A binder for this site on an SRPBCC family protein, from Chloroflexota, faced a mixed chemical problem. Methionines and other nonpolar side chains lay among glutamines, lysines and acids, spread over helices, strands and loops. Covering the oily parts meant also accommodating polar neighbors that are costly to strip of water.

The target sequence was: MATLSGTTLINKPVDMVFSFITNAENHKAWQPMLKEAKVTPPGPIGVGSTYIYTTEVMGRRIETKMQVSRFEQNCLWAFKTIGVPQPVETVYAFQPEANATRLTITMEVPAGAYPAAAEAMIKQQMQKSLEDQGKQLKSILEK

The starting binder was a nanobody (VHH): DVQLVESGGGLVQPGGSLRLSCAASESYFKGYVMAWYRQGPGEQRELVAVINDKGDTAYADSVKGRFTISRDNAKNMVYLLMSNLRPEDTAVYYCNRPFGFPWGQGTQVTVSS

Folding the sequences together gives this model.
């Protein structure tokens, strides 16, 4: 099992950052491939809530479902892709620092998810992706 | 829209060769690690080869020595040259970034006598 994480300081209060990131209506703002993002069932987000992402690839609509696996208001939001053989958990951790938020995005990858020879290259790619996502969220939220 | 278009699959006899191609959008390709995956009937999708933007490569043990991944950064293309093909290489082949989303339709490779 490999654990990869990226950390970003966002100069906004934790409740604002958390509510923005967990609200499906905002997901297209930093994930431009999404045509639609919604959550089911409607109402407050909690463990078991399911985000449904719709993308288009060569004219075909593809749905991806991610189910909330851990949830602590203003502190932690974690999810796994469902309907796949080896779901990967992604964890967003929010730590208030004065009037700012330290956002840490962590992904755990099960052993055997990729060849051992590719490990360093895969970790590097994942680390870049986590850092890029943090930078995008910082840019959007601080506007 | 993201472009990920795999091509070059087909029916081939054991011991034969095929070259797969993947066309990707520049924004999805430039500067990223790219990979080939495959999914056989009733199996999970598995990574078989990976290449970074500098051309460094790595392979799954099952294909090492038989498959060669390459890329053309000017054309935003990734290739998989498959040699000495075996029936167990039969699968739908996909290209993507590791941990990338979404997936293309893939290209079918069938190895049978």
């Amino acid at each position: 099992m490999a654990t990869l994480s990226g950390t970003t300081l966002i100069n906004k209060p934790v409740d604002m950052v958390f509510s923005f990131i967990t609200n499906a209506e905002n997901h297209k703002a930093w994930q431009p491939m999404l045509k639609e993002a919604k959550v089911t069932p409607p109402g407050p987000i909690g463990v078991g809530s399911t985000y449904i992402y719709t993308t288009e690839v060569m004219g075909r609509r593809i749905e991806t479902k991610m189910q909330v696996s851990r949830f602590e208001q203003n502190c932690l939001w974690a999810f796994k892709t469902i309907g796949v053989p080896q779901p990967v958990e992604t964890v967003y951790a929010f730590q208030p620092e004065a009037n700012a938020t330290r956002l840490t995005i962590t992904m755990e990858v099960p052993a055997g998810a990729y060849p051992a020879a590719a490990e360093a290259m895969i970790k590097q790619q994942m680390q870049k992706s986590l850092e890029d996502q943090g930078k995008q969220l910082k840019s959007i939220l601080e506007k | 829209d993201v472009q990920l278009v795999e091509s070059g699959g087909g029916l081939v006899q054991p011991g034969g060769s095929l070259r797969l191609s993947c066309a990707a959008s520049e924004s999805y390709f430039k500067g990223y690690v790219m990979a080939w995956y495959r999914q056989g009937p009733g199996e999970q999708r598995e990574l078989v080869a990976v290449i970074n933007d500098k051309g460094d490569t790595a392979y799954a043990d099952s294909v090492k020595g038989r498959f060669t991944i390459s890329r053309d950064n000017a054309k935003n293309m990734v290739y998989l040259l498959m040699s000495n093909l075996r029936p167990e290489d039969t699968a739908v082949y996909y290209c993507n970034r590791p941990f990338g989303f979404p997936w293309g339709q893939g290209t079918q490779v069938t190895v049978s006598s």

All structures were predicted, and every effect on binding was a computational judgment of the modelled interface, not a measurement. Residues were numbered sequentially along each chain, not by an antibody scheme. Each round edited the running best and was compared with it.

Round 1 changed Tyr28 to Leu in the binder's CDR1, where the ring had rested on target Met33. Computed binding went up, and this became the running best. Leu28 kept that contact, while binder Val2 gained backbone hydrogen bonds with target Glu56 and Met58, and binder Asp1 lost its salt bridge to target Lys35. The smaller side chain may have let the nearby N-terminus settle differently.

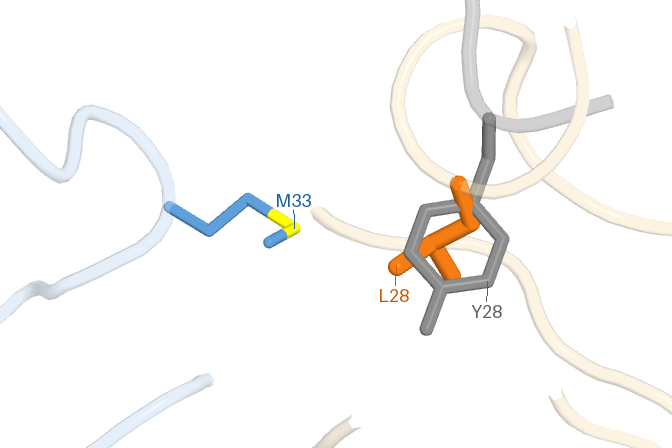
Tyr28 to Leu beside target Met33, with the old side chain gray, the new one orange and target residues blue. Each close-up shows one of several predicted models, with close polar atoms joined by dashes; only those that persist from model to model count as bonds in the text.

Round 2 combined Leu28 to Tyr, Tyr32 to Asp and Pro102 to Ser. Leu28 had touched target Met33, Tyr32 in CDR1 had touched Gln125, and Pro102 in CDR3 had covered Thr55 and Val57. The variant underperformed badly in silico and could not be placed reliably. Two packing residues had turned small and polar, but no single edit could be blamed.

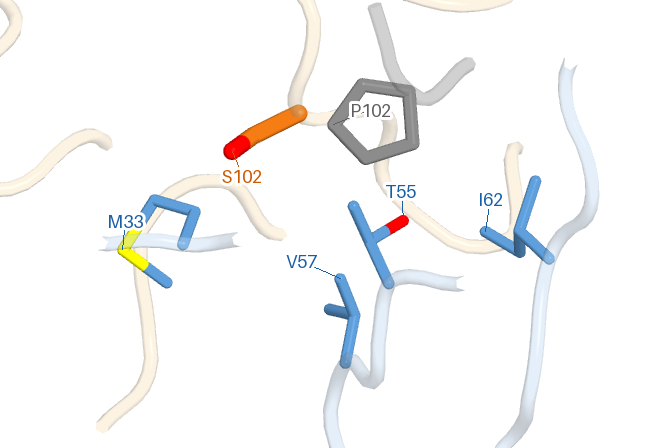
Pro102 to Ser, with target Met33, Thr55, Val57 and Ile62.

Round 3 paired Asp56 to Val, in CDR2, with Pro102 to Lys. The aspartate had only grazed target Met121, while the proline sat on Thr55 and Val57. Computed binding fell sharply. The binder shifted, Val56 remained peripheral, and Lys102 moved onto target Met33. A flexible, charged chain was probably a poor cover for the proline's strand patch.

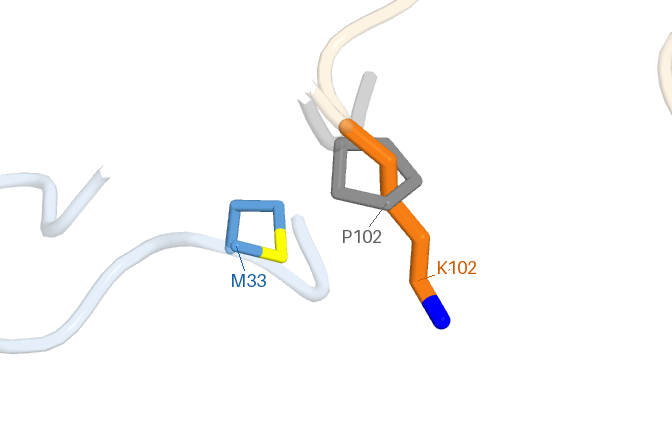
Pro102 to Lys near target Met33, with the old binder laid onto the new pose.

In round 4, Phe99 to Tyr accompanied Pro102 to Ser. Phe99, in CDR3, had nestled among target Gln86, Val88, Val109, Ile122 and Met126, and Pro102 against Thr55 and Val57. The result was expected to be a much weaker binder. Tyr99 stayed in the pocket, but Ser102 hardly reached the target, and binder Val2 lost its backbone bonds. Either a hydroxyl in oily surroundings or the thinner packing at 102 could have been responsible.

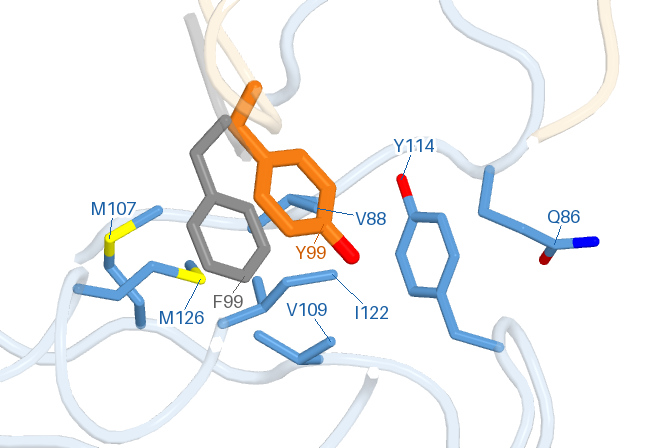
Phe99 to Tyr among target Val88, Val109, Tyr114, Ile122 and Met126.

Round 5 tried Pro102 to Ile alone, again at the contact with target Thr55 and Val57. Computed binding went down. Ile102 reached Met33 and Thr55 but left Val57, and binder Val2 lost its backbone bond to target Met58. Despite new hydrogen bonds elsewhere, nonpolar character alone seemed insufficient to replace proline in this setting.

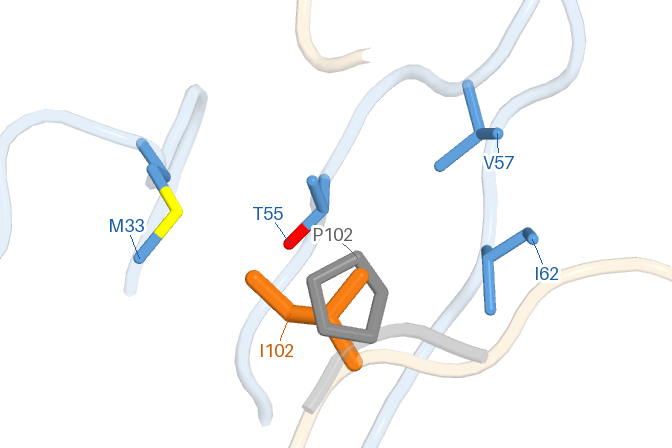
Pro102 to Ile, with target Met33, Thr55 and Val57.

Round 6 changed Tyr32 to Trp, enlarging the ring that lay on target Gln125. Computed binding was essentially unchanged, and the edit was not kept. Trp32 extended along the helix to Ser129, but binder Phe99 traded contacts and Phe101 left target Tyr53, perhaps cancelling the gain.

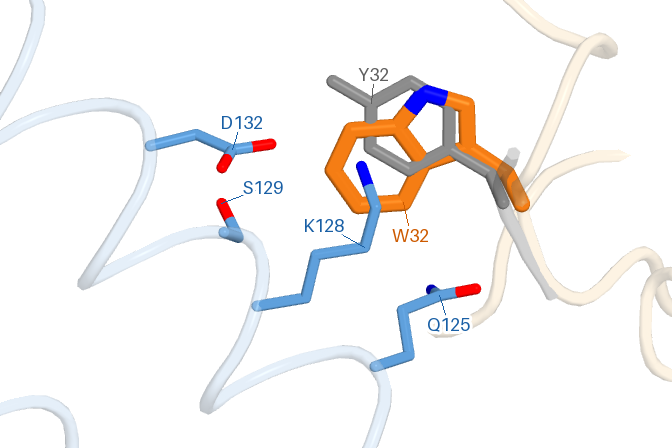
Tyr32 to Trp beside target Gln125, Lys128, Ser129 and Asp132.

Round 7 made the single edit Pro102 to Leu over target Thr55 and Val57. It underperformed in silico. Leu102 retained both partners and added Met33, yet binder Val2 lost its backbone bonds to target Glu56 and Met58. As with isoleucine, extra bulk appeared to unsettle the neighboring N-terminus in this pose.

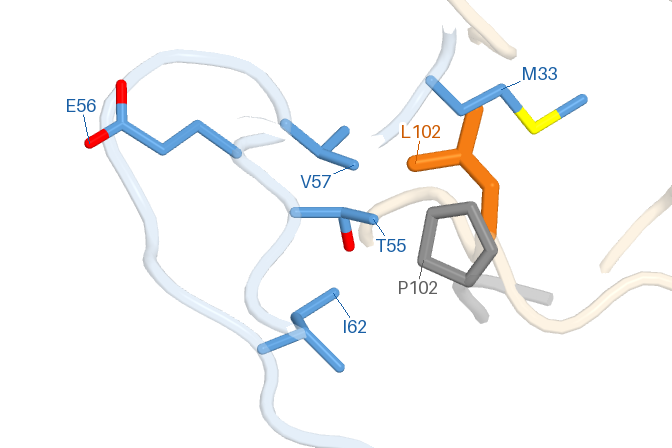
Pro102 to Leu, with target Met33, Thr55, Glu56 and Val57.

Round 8 brought together Val33 to Thr, Ala58 to Ile and Phe101 to His, one in each CDR. Val33 had touched target Met121 and Gln125, Ala58 had faced Ala117 and Ala118, and Phe101 had leaned on Leu34, Tyr53 and Thr64. The set was computed to be strongly unfavorable, and no trustworthy complex emerged. Added polarity at 33 or 101, or crowding at 58, were all plausible causes.

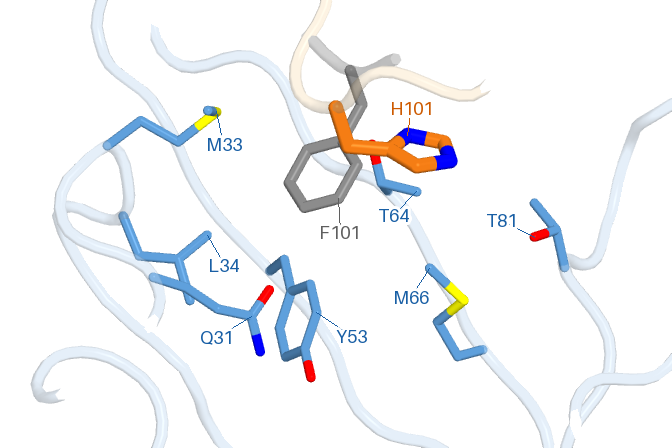
Phe101 to His, with target Leu34, Tyr53, Thr64 and Met66.

Round 9 coupled Gly31 to Ala, in CDR1, with Ala58 to Gly. Gly31 had brushed target Lys128, and Ala58 had met Ala117 and Ala118. Computed binding dropped steeply, leaving the binder's placement uncertain. Moving just a methyl group might have restricted CDR1 or removed a close fit at 58; the pair could not separate these explanations.

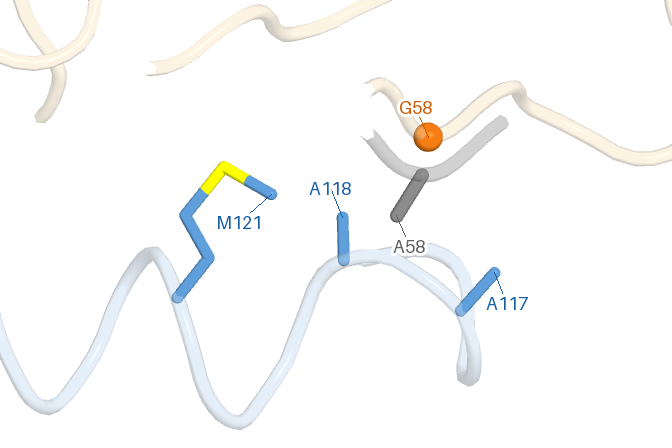
Ala58 to Gly, with target Ala117, Ala118 and Met121.

Round 10 changed Phe101 to Tyr, adding a hydroxyl to the ring that touched target Leu34, Tyr53 and Thr64. The variant was expected to be a weaker binder. Tyr101 left those partners for Thr55, suggesting that this recess did not readily accept a longer, polar-tipped side chain.

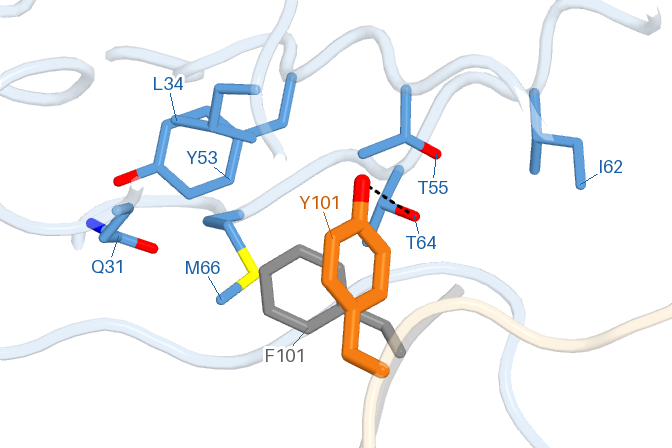
Phe101 to Tyr near target Leu34, Tyr53, Thr55 and Thr64.

Round 11 changed Pro98 to Arg in CDR3, where the proline had pressed against target Ile122. Computed binding went down heavily, and no dependable pose was found. The edit probably both loosened the loop and forced a large charged group against a nonpolar helix face.

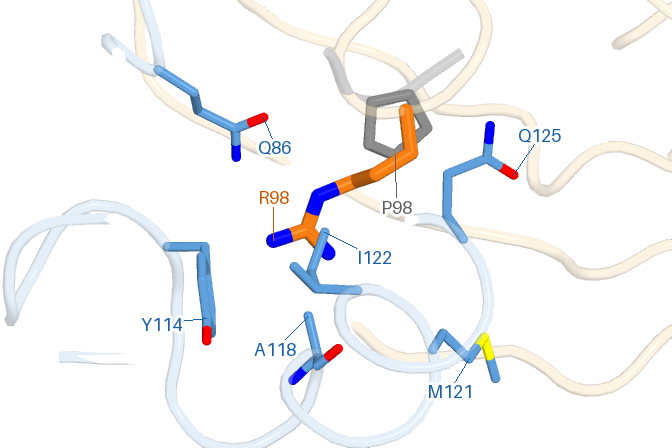
Pro98 to Arg near target Met121, Ile122 and Gln125, with the variant laid onto the earlier design's pose.

Round 12 combined Tyr32 to Trp, Phe99 to Pro and Pro102 to Leu. Tyr32 had contacted target Gln125, Phe99 the pocket around Val88, Val109, Ile122 and Met126, and Pro102 the strand residues Thr55 and Val57. This design outperformed in silico and became the running best. In a shifted pose, Trp32 lay along target Gln125, Lys128, Ser129 and Asp132, Pro99 met Met107 and Met126, and Leu102 covered Met33, Leu34, Tyr53 and Thr55. The backbone of binder Gly31 also hydrogen-bonded to target Lys128. Neither Trp32 nor Leu102 had helped alone, so Pro99 may have reshaped CDR3 to suit them, though it was never tried by itself.

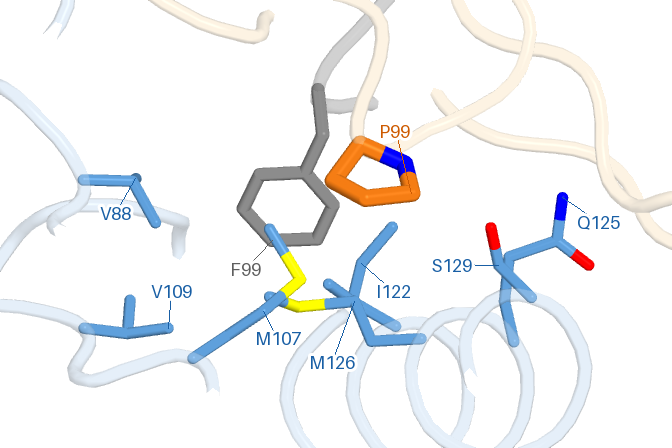
Phe99 to Pro, with target Val88, Met107, Ile122 and Met126.

Round 13 introduced Gly31 to Val, Asp56 to Ser and Phe101 to Pro. Gly31 had bonded to target Lys128, Asp56 had skimmed Met121, and Phe101 now sat among Gln31, Tyr53 and Met66. The outcome was computed to be highly unfavorable. Val31 made no stable contact, Ser56 stayed marginal, and Pro101 scarcely reached target Thr64. Losing a hydrogen bond and emptying a recess together likely explained the decline.

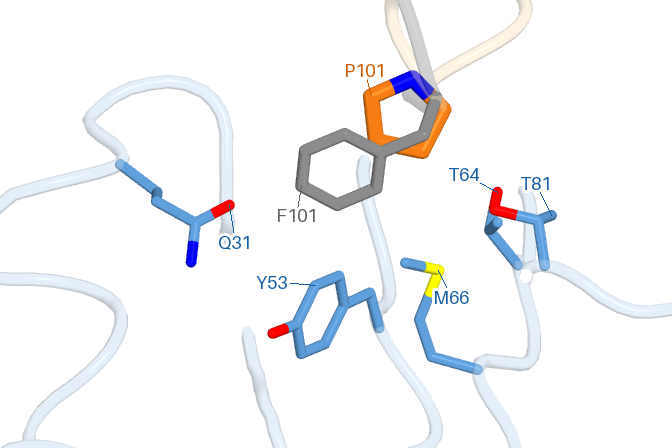
Phe101 to Pro, with target Gln31, Tyr53, Thr64 and Met66.

Round 14 joined Val33 to Tyr with Asp56 to Glu. Val33 had packed against target Met121 and Gln125, bonding to the latter through its backbone, while Asp56 lay at the fringe of Met121. Computed binding held about level, and the running best stood. Tyr33 preserved these contacts and added a hydrogen bond to target Gln124, and Glu56 remained peripheral. An exposed hydrogen bond may have offered little over one to water.

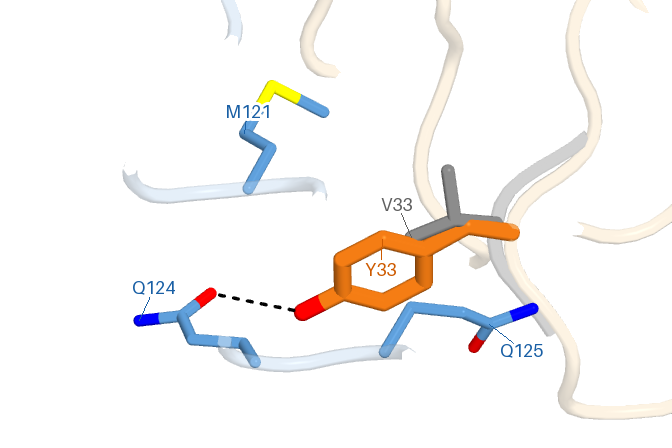
Val33 to Tyr beside target Met121, Gln124 and Gln125.

Round 15 tested Gly31 to Ala alone, at the backbone hydrogen bond to target Lys128. The variant was expected to be a far weaker binder. The bond disappeared, binder Trp32 lost target Asp132, and CDR3 contacts loosened too. Every replacement of Gly31 had accompanied a large loss, suggesting that the loop needed glycine's backbone freedom or lack of bulk.

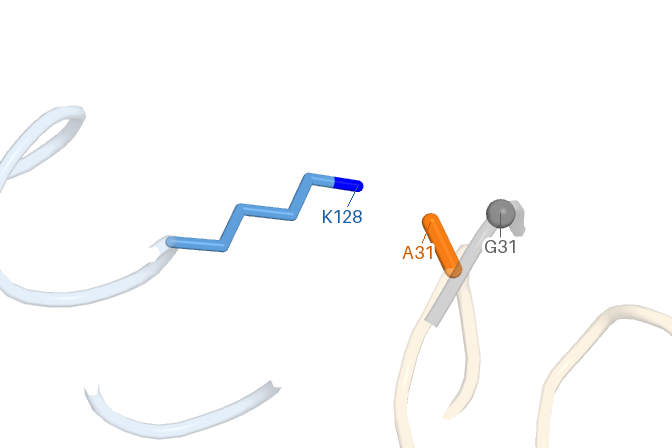
Gly31 to Ala beside target Lys128.

Round 16 paired Val50 to Ala, in CDR2, with Phe101 to Leu. Val50 had touched target Met121 and Ile122, and Phe101 had touched Gln31, Tyr53 and Met66. Computed binding rose, making this the running best. Ala50 only grazed the helix, while Leu101 kept Tyr53 and Met66. Smaller nonpolar groups may have eased the fit, but the contacts did not explain the gain or reveal which edit supplied it.

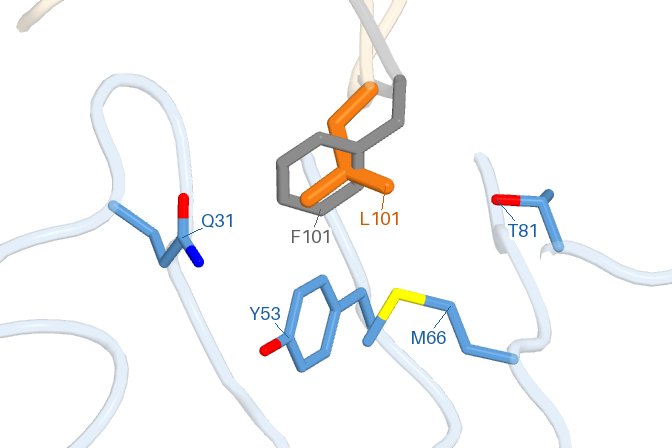
Phe101 to Leu, with target Gln31, Tyr53 and Met66.

Round 17 made Trp32 to Asn and, in CDR2, Asn52 to Val. Trp32 had spanned target Gln125, Lys128, Ser129 and Asp132, and Asn52 had rested on Met121. The pair underperformed severely in silico. Val52 still met Met121, but Asn32 reached only Gln125, and binder Gly31 lost its bond to target Lys128. Removing the broad ring was the likelier cause.

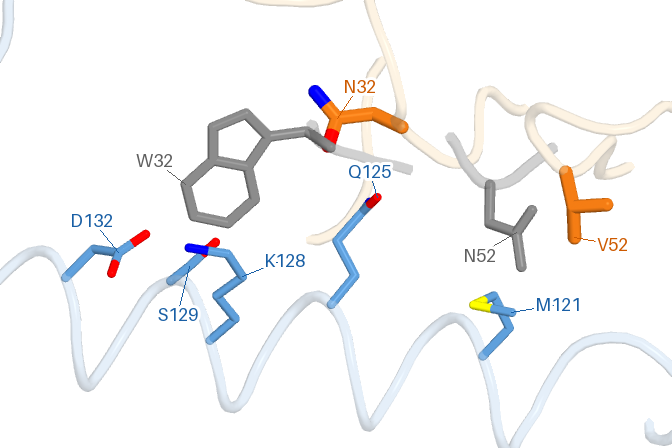
Trp32 to Asn and Asn52 to Val along target Met121, Gln125, Lys128, Ser129 and Asp132.

Round 18 combined Trp32 to Arg, Val33 to Tyr and Asn52 to Met. Trp32 had covered the target helix from Gln125 to Asp132, Val33 had touched Met121 and Gln125, and Asn52 had touched Met121. Computed binding fell a long way, with no credible arrangement of the complex. Tyr33 had been tolerated earlier, so suspicion fell on arginine replacing the ring near target Lys128, or on crowding around Met121.

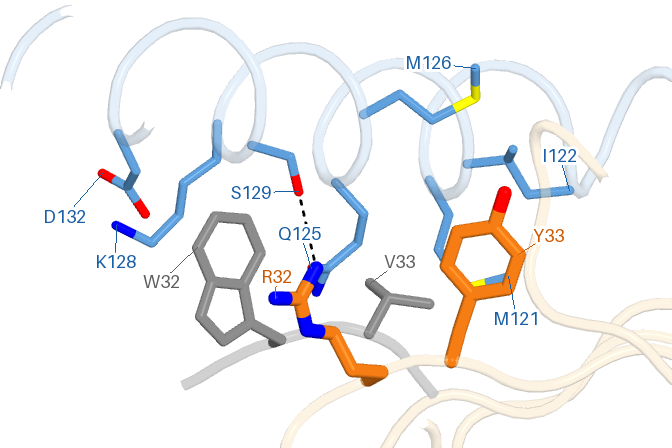
Trp32 to Arg and Val33 to Tyr, with target Met121, Gln125, Lys128 and Asp132.

The best design overall came from round 16 and carried Tyr28 to Leu, Tyr32 to Trp, Val50 to Ala, Phe99 to Pro, Phe101 to Leu and Pro102 to Leu. It was expected to be a much stronger binder than the start, with a confidently predicted interface.

Its sequence was: DVQLVESGGGLVQPGGSLRLSCAASESLFKGWVMAWYRQGPGEQRELVAAINDKGDTAYADSVKGRFTISRDNAKNMVYLLMSNLRPEDTAVYYCNRPPGLLWGQGTQVTVSS

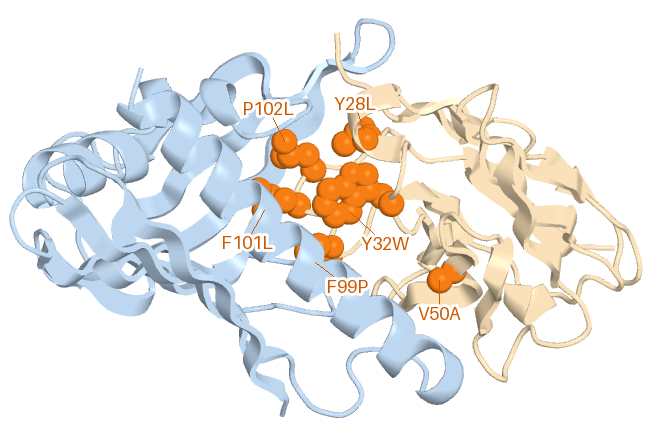
The final complex, with the target pale blue, the binder pale orange and side chains that differ from the start as orange spheres.

Along the target helix, the predictions favored glycine at binder position 31 for the backbone bond to Lys128, and a broad aromatic at 32, tryptophan in the final pose. Position 33, valine or tyrosine, packed on target Met121 and bonded to Gln125 through its backbone. Compact prolines at 98 and 99 suited target Ile122, Met107 and Met126. On the other side, binder Leu28 covered target Pro32 and Met33, Leu101 met Tyr53 and Met66, and Leu102 bridged loop and strands, although leucine there was favored only together with Trp32 and Pro99.

The predictions argued against any side chain tried at 31, arginine at 98 and tyrosine at 101. Less certainly, because the edits came in groups, they disfavored small polar or charged residues at 32 and 102, and departures from alanine at 58. Overall they favored closely fitted nonpolar side chains, with the backbone supplying the hydrogen bonds.